The site considered here, on a Fido domain-containing protein from Ignavibacteria, poses a problem of mixed chemistry. Its helices expose leucine, valine, isoleucine and phenylalanine side chains, bordered by charged and amide groups. A binder must cover the nonpolar surface without stranding the polar groups around it.

Target sequence: MRPQVGYYNNIIEEAAALMESLAMNHSFLDGNKRVSFFAADVFLRINGFYISCDSEEANDFYVRNLSEHNFSFKVIFDWLEKRVKNI

The starting design is a 90-residue minibinder with this sequence: DDDDESDVDIILRIARVVADIFEGNDDAAMRVLEALEKVLRSRGKLKSLSVDEKEDIVQDALDGLGPDRDYISPEDRQKLKDLAVEYLSQ

Predicted complex (target, then binder):
């Protein structure tokens, strides 16, 4: 049984795009980091995956990269790729 | 698949509606999104139901929100129901 790498990458790319899009809304971003993360996790779970990290790790990723103005699609995709697992 | 709107686009629209309703209240936003996710995750089991039956299931999930329900206007409630049913019908 072989993994479907193209499908896996497409799903991670879509989750990353979701996280980036929500973060670009300044109004949404203030106080809504967990909601942005939750929407991405919801999307992944519906598609048979989940984000393997605890809440502290997710919060740290958001805080660090937003404060450094580094919350871009590529940064998010790379972070997710290391943590997304099959259900 | 006859409907081209992607699953991601629908989820983003739902997240935007909830975020606008609960600006500054992460806990409430998360509770509402979690309730909707449980319904959306059941899409495979709900696929054979009519639009009206799907709408009733989404309505029941929103009715079960306790105090958070009171912050959702009738207009926003209908937006969330329409979006969730659209997702369930993909």
């Amino acid at each position: 049984m072989r993994p479907q790498v193209g499908y896996y990458n497409n799903i991670i790319e879509e989750a990353a795009a979701l996280m980036e899009s929500l973060a670009m809304n300044h109004s949404f971003l203030d106080g809504n980091k967990r909601v942005s993360f939750f929407a991405a996790d919801v999307f992944l779970r519906i598609n048979g995956f989940y984000i393997s990290c605890d809440s502290e790790e997710a919060n740290d990723f958001y805080v660090r990269n937003l404060s450094e103005h580094n919350f871009s699609f590529k940064v998010i995709f790379d972070w997710l790729e290391k943590r997304v697992k099959n259900i | 698949d006859d409907d081209d709107e992607s699953d991601v686009d629908i989820i983003l629209r739902i997240a935007r509606v909830v975020a606008d309703i609960f600006e500054g209240n992460d806990d409430a936003a998360m509770r509402v999104l979690e309730a909707l996710e449980k319904v959306l995750r059941s899409r495979g089991k709900l696929k054979s139901l009519s639009v009206d039956e799907k709408e009733d299931i989404v309505q029941d999930a929103l009715d079960g929100l306790g105090p958070d329900r009171d912050y959702i206007s009738p207009e926003d409630r209908q937006k969330l129901k329409d979006l969730a049913v659209e997702y369930l019908s993909q």

All structures and outcomes described here are computed, and none has been tested by experiment.

Initially, the binder's first helix lies against the target's Glu14, Leu18, Leu22, Phe28 and Phe43. Its second runs from the target's Asn32 and Arg34 across Val35, Phe38 and Val42 to Ile46. Each candidate is compared with the baseline, the best design so far.

When D26E/E37D/R41K is introduced into the starting design, predicted binding declines. In the baseline, the binder's Asp26 hydrogen-bonds to the backbone of the target's Asn32, while Glu37 rests on the target's Val42 and Arg41 grazes its Ile46. Every charge is preserved, so altered reach may matter, but the candidate has no reliable pose and no single swap can be blamed.

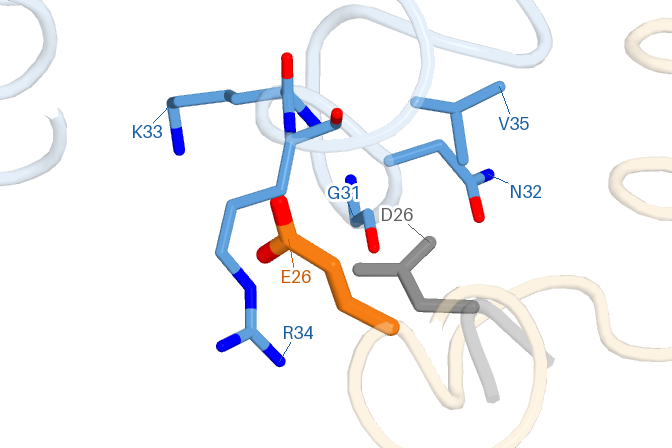
D26E, with the old side chain in gray, the new in orange, and target residues Gly31 to Val35 in blue. In every panel, a dashed line is a polar contact in that particular model; the description keeps to bonds found in a majority of the models.

The binder is next modified through M30F, and its computed affinity falls. Flexible Met30 lies against the target's Arg34 and Val35, where a rigid ring perhaps fits less easily. The model cannot place this candidate with confidence.

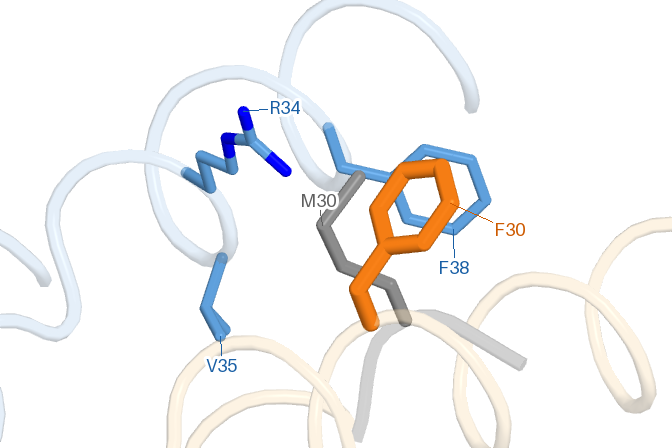
M30F beside the target's Arg34, Val35 and Phe38.

The R16G variant, modelled with the target, is seemingly a weaker binder. Its docking is uncertain. Glycine removes the side chain that rested on the target's Leu22 and may also destabilize the binder's first helix.

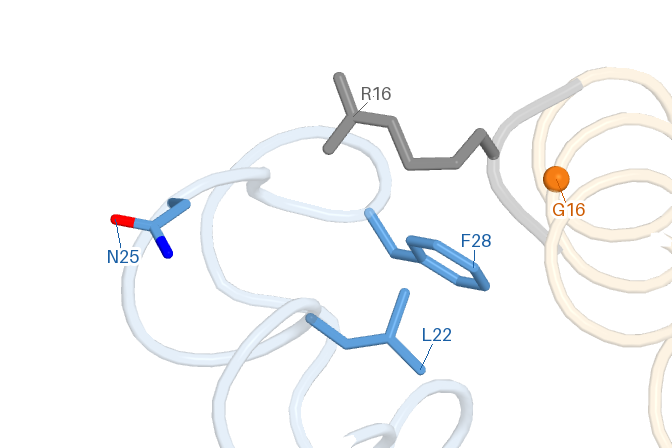
R16G near the target's Leu22, Asn25 and Phe28.

Introduced into the binder, D26Q/E34D/Y87F compromises predicted affinity. It neutralizes the binder's Asp26 beside the target's Asn32, shortens the side chain lying on the target's Phe38, and strips the hydroxyl from the ring touching its Ile46. No dependable complex emerges, and these effects cannot be separated.

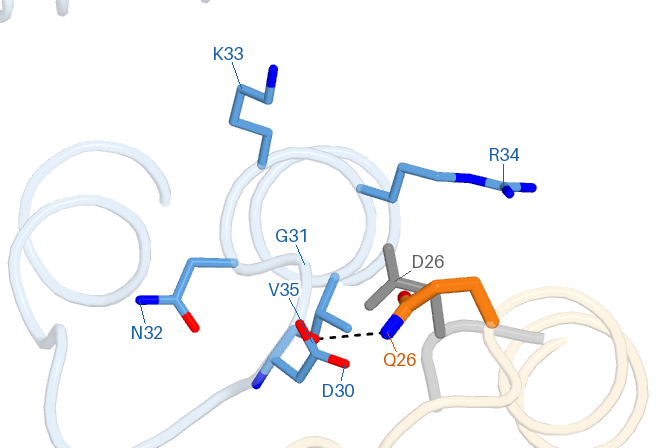
D26Q with target residues Asp30 to Val35.

When V8A enters the baseline, modelled binding improves. The binder's Val8 touches the target's Glu14, Leu18 and Phe43, whereas alanine keeps only Phe43. Lost contacts do not explain a gain, although alanine favors helices and may let this one settle more comfortably. The candidate becomes the baseline.

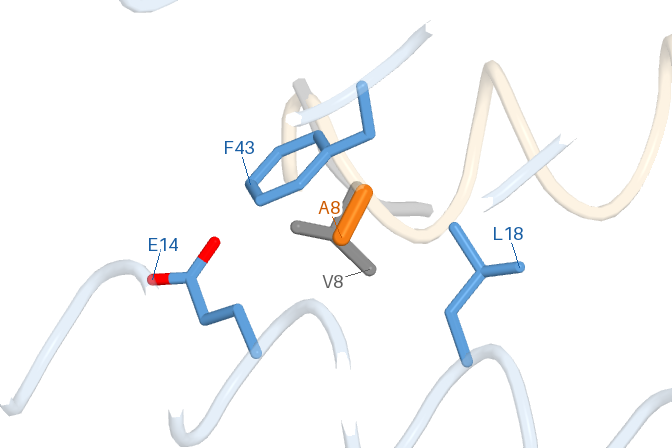
V8A facing the target's Glu14, Leu18 and Phe43.

With E37Q, computed affinity holds roughly steady. The neutral side chain moves from the target's Val42 to Arg45, and the pose shifts. The binder's first helix gains contact with the target's Ala39 and Val42, but Ala8 leaves the target's Phe43, and Asp27 and Met30 lose their respective salt bridge and packing with its Arg34. These changes appear to cancel, and the swap is not kept.

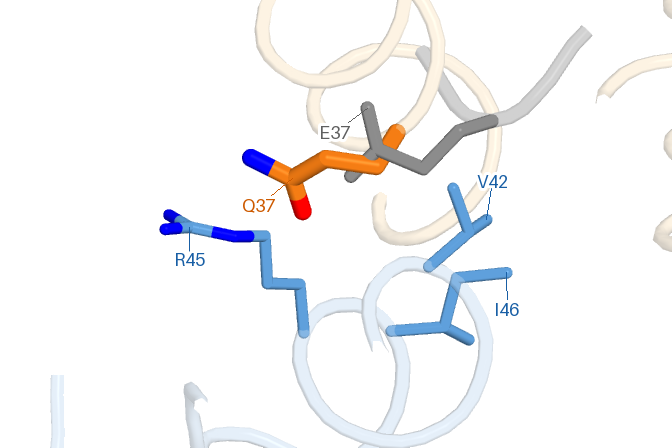
E37Q alongside the target's Val42, Arg45 and Ile46.

The D7F/L12A/D26M variant is predicted to bind more weakly. In the baseline, the binder's Asp7 only brushes the target's Phe43, Leu12 covers its Ser21 and Leu22, and Asp26 lies against its Gly31 and Arg34. Losing leucine's bulk or the acid beside an arginine could be costly, but without a credible pose the cause remains open.

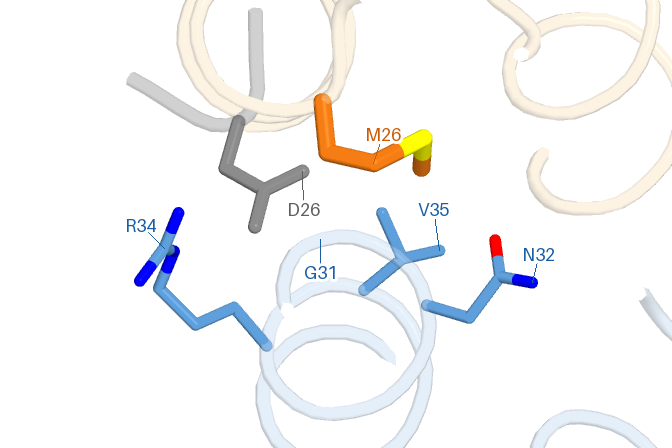
D26M near the target's Gly31, Asn32, Arg34 and Val35.

Introduced alone, I11F gives a greatly improved predicted affinity. The binder's Ile11 reaches the target's Leu18 and Phe43; phenylalanine retains both and extends to Ala39, Val42 and Ile46. The broad ring probably fills a hydrophobic hollow that isoleucine only partly occupies. The binder's Leu12, Ala29 and Leu33 also gain packing, on the target's Leu18, Val35 and Ala39 respectively. This candidate is the new baseline.

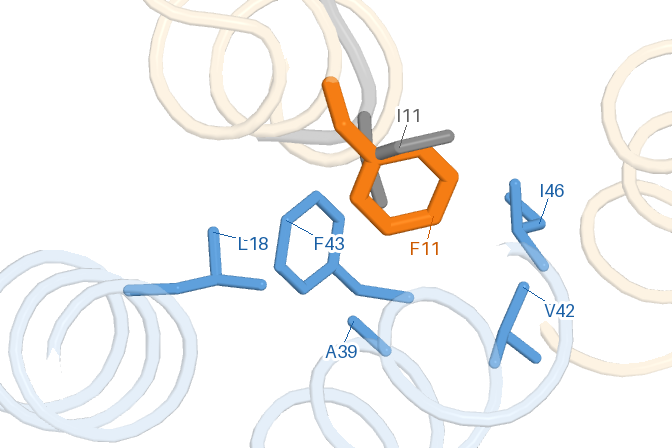
I11F among the target's Leu18, Ala39, Val42, Phe43 and Ile46.

When E37R is added, predicted binding is about the same. Arginine lies on the target's Val42, Arg45 and Ile46 just as glutamate does, suggesting that the side chain's carbon stem matters more than its charge. A new hydrogen bond from the binder's Arg41 to the backbone of the target's Arg45 brings no evident benefit, and the baseline stands.

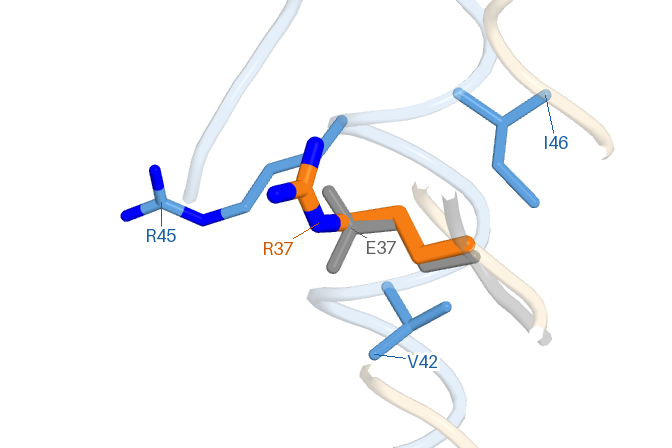
E37R beside the target's Val42, Arg45 and Ile46.

Modified through A8E/L12F/R16F, the binder shows little change in computed affinity. Glu8 keeps alanine's contacts with the target's Glu14 and Phe43. Phe12 retains the target's Leu18 but trades Ser21 and Leu22 for Glu14 and Ala17, while Phe16 settles on Ser21 and Leu22, in a region arginine only skims. Elsewhere, the binder's Phe11, Ala15 and Glu37 lose the target's Ala39, Leu22 and Ile46, respectively. The added bulk seems merely to redistribute packing, and the swaps are dropped.

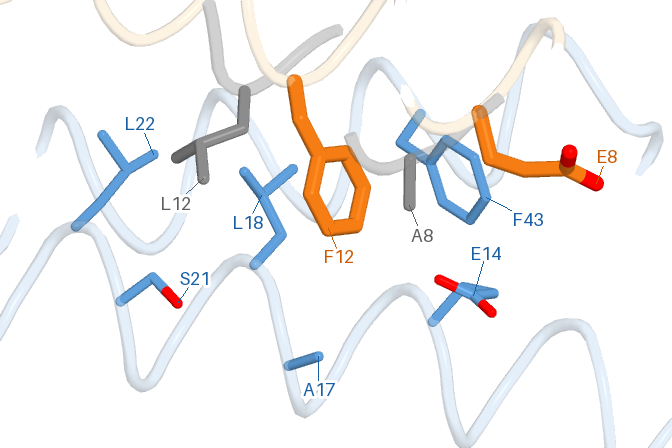
L12F and A8E with the target's Glu14, Ala17, Leu18, Ser21, Leu22 and Phe43.

The A15R variant appears, in the model, to be a far weaker binder. Ala15 sits against the target's Leu22, and with arginine no convincing pose is found. A long, charged side chain probably has neither room nor solvation in this nonpolar part of the interface.

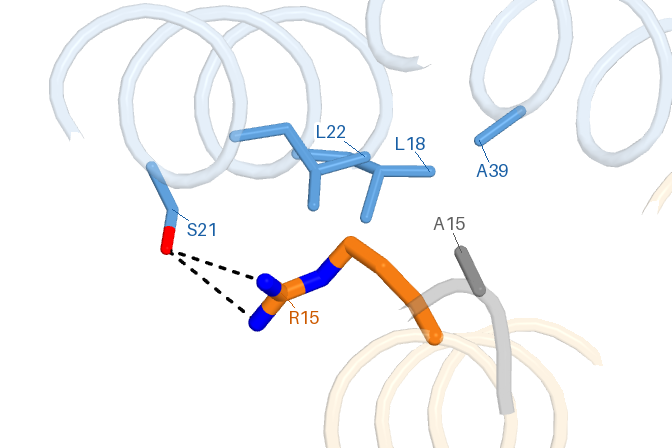
A15R amid the target's Leu18, Ser21, Leu22 and Ala39.

Introduced into the baseline, D7N leaves predicted affinity essentially conserved. Acid and amide alike make only glancing contact with the target's Phe43, so this charge seems unimportant. Asp7 stays.

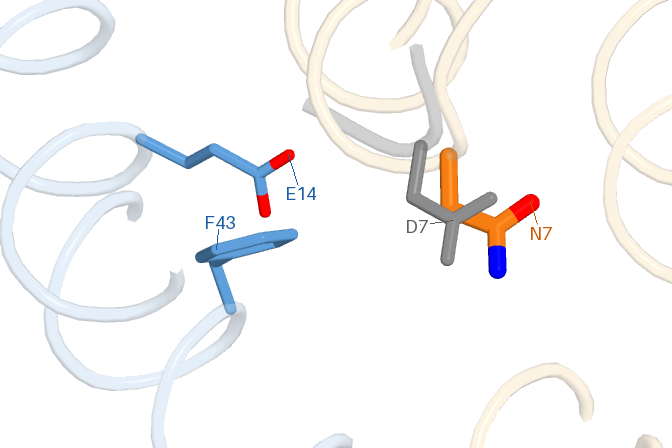
D7N near the target's Glu14 and Phe43.

When R41F is introduced, modelled binding holds steady. The ring rests on the target's Ile46, as arginine now does, while the binder's Leu12 and Glu37 lose contact with the target's Leu18 and Ile46, respectively. Extra hydrophobicity apparently offers little at this edge, and the swap is set aside.

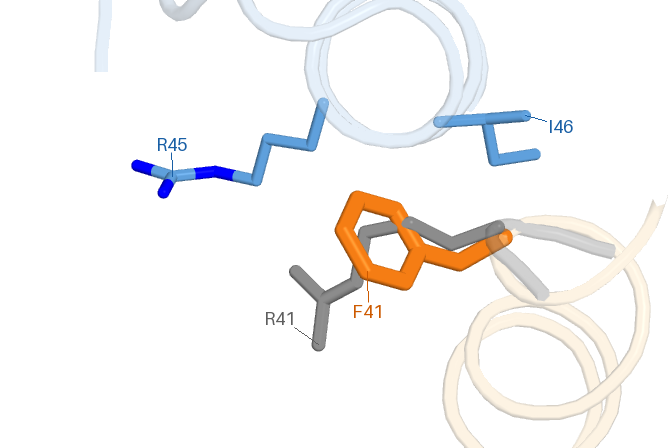
R41F beside the target's Arg45 and Ile46.

Through A19Q/R41Q/V51A, the binder's computed affinity rises. Ala19 touches the target's Phe28, whereas Gln19 lies on its Asn25 and hydrogen-bonds to Asn25, Asn32 and the backbone of Leu22. An amide, being both donor and acceptor, suits such partners. Gln41 keeps the target's Ile46 and adds a hydrogen bond to its Arg45 backbone, while position 51 makes no persistent contact with either side chain. The binder's Ala29 and Glu37 lose packing on the target's Val35 and Ile46. The new hydrogen bonds plausibly explain the gain, but no swap is isolated, and all three pass into the baseline.

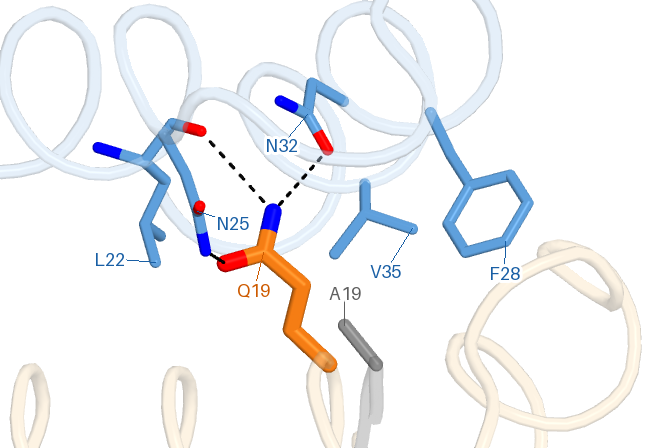
A19Q with the target's Leu22, Asn25, Phe28, Asn32 and Val35.

The E37Q variant of this baseline is seemingly no different in predicted affinity. Glutamine keeps the target's Val42 but releases Arg45, which again suggests that this position needs no particular charge. Glu37 is retained.

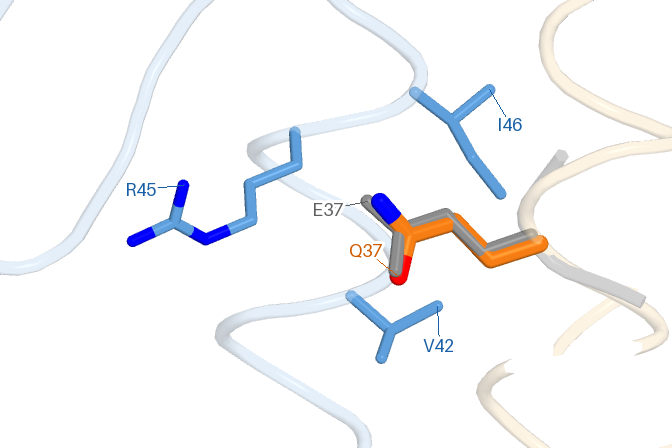
E37Q next to the target's Val42, Arg45 and Ile46.

Introduced into a binder loop, E23I gives a computed affinity that is largely conserved. Glu23 lies on the target's Phe28, whereas isoleucine just brushes its His26. The nonpolar side chain finds no substantial new surface and is not adopted.

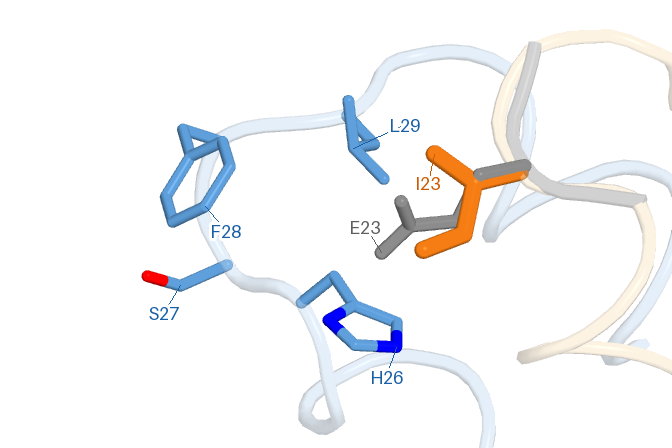
E23I beside the target's His26, Ser27, Phe28 and Leu29.

The best design overall therefore carries V8A/I11F/A19Q/R41Q/V51A. It is predicted to bind far better than the starting design, with a confidently modelled interface.

Final sequence: DDDDESDADIFLRIARVVQDIFEGNDDAAMRVLEALEKVLQSRGKLKSLSADEKEDIVQDALDGLGPDRDYISPEDRQKLKDLAVEYLSQ

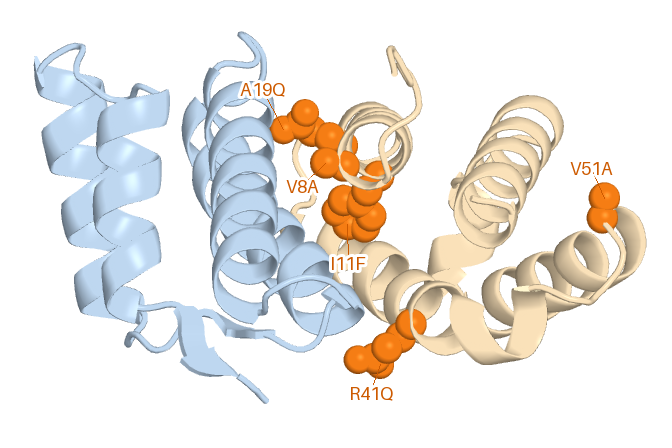
The final complex, with the target in pale blue, the binder in pale orange, and side chains that differ from the start as orange spheres.

Above all, the predictions favor an aromatic ring at binder position 11, set among the target's Leu18, Ala39, Val42, Phe43 and Ile46. Around it, they favor alanine over valine at 8, alanine over arginine at 15, and a substantial side chain rather than glycine at 16, where the final Arg16 hydrogen-bonds to the target's Ser21. The binder's Leu12, Met30, Leu33, Leu40 and Tyr87 supply further nonpolar cover.

At the margins, the models favor polar partners. Gln19 meets the target's asparagines and Gln41 the backbone of its Arg45, although their benefit is seen only jointly with V51A. The binder's Asp26 and Asp27 form salt bridges with the target's Arg34, and every candidate replacing Asp26 fares worse, though always alongside other swaps. Positions 7, 23 and 37 tolerate the single swaps tried. The predictions argue against a ring at 30, glycine at 16 and, most strongly, a large charged side chain at 15.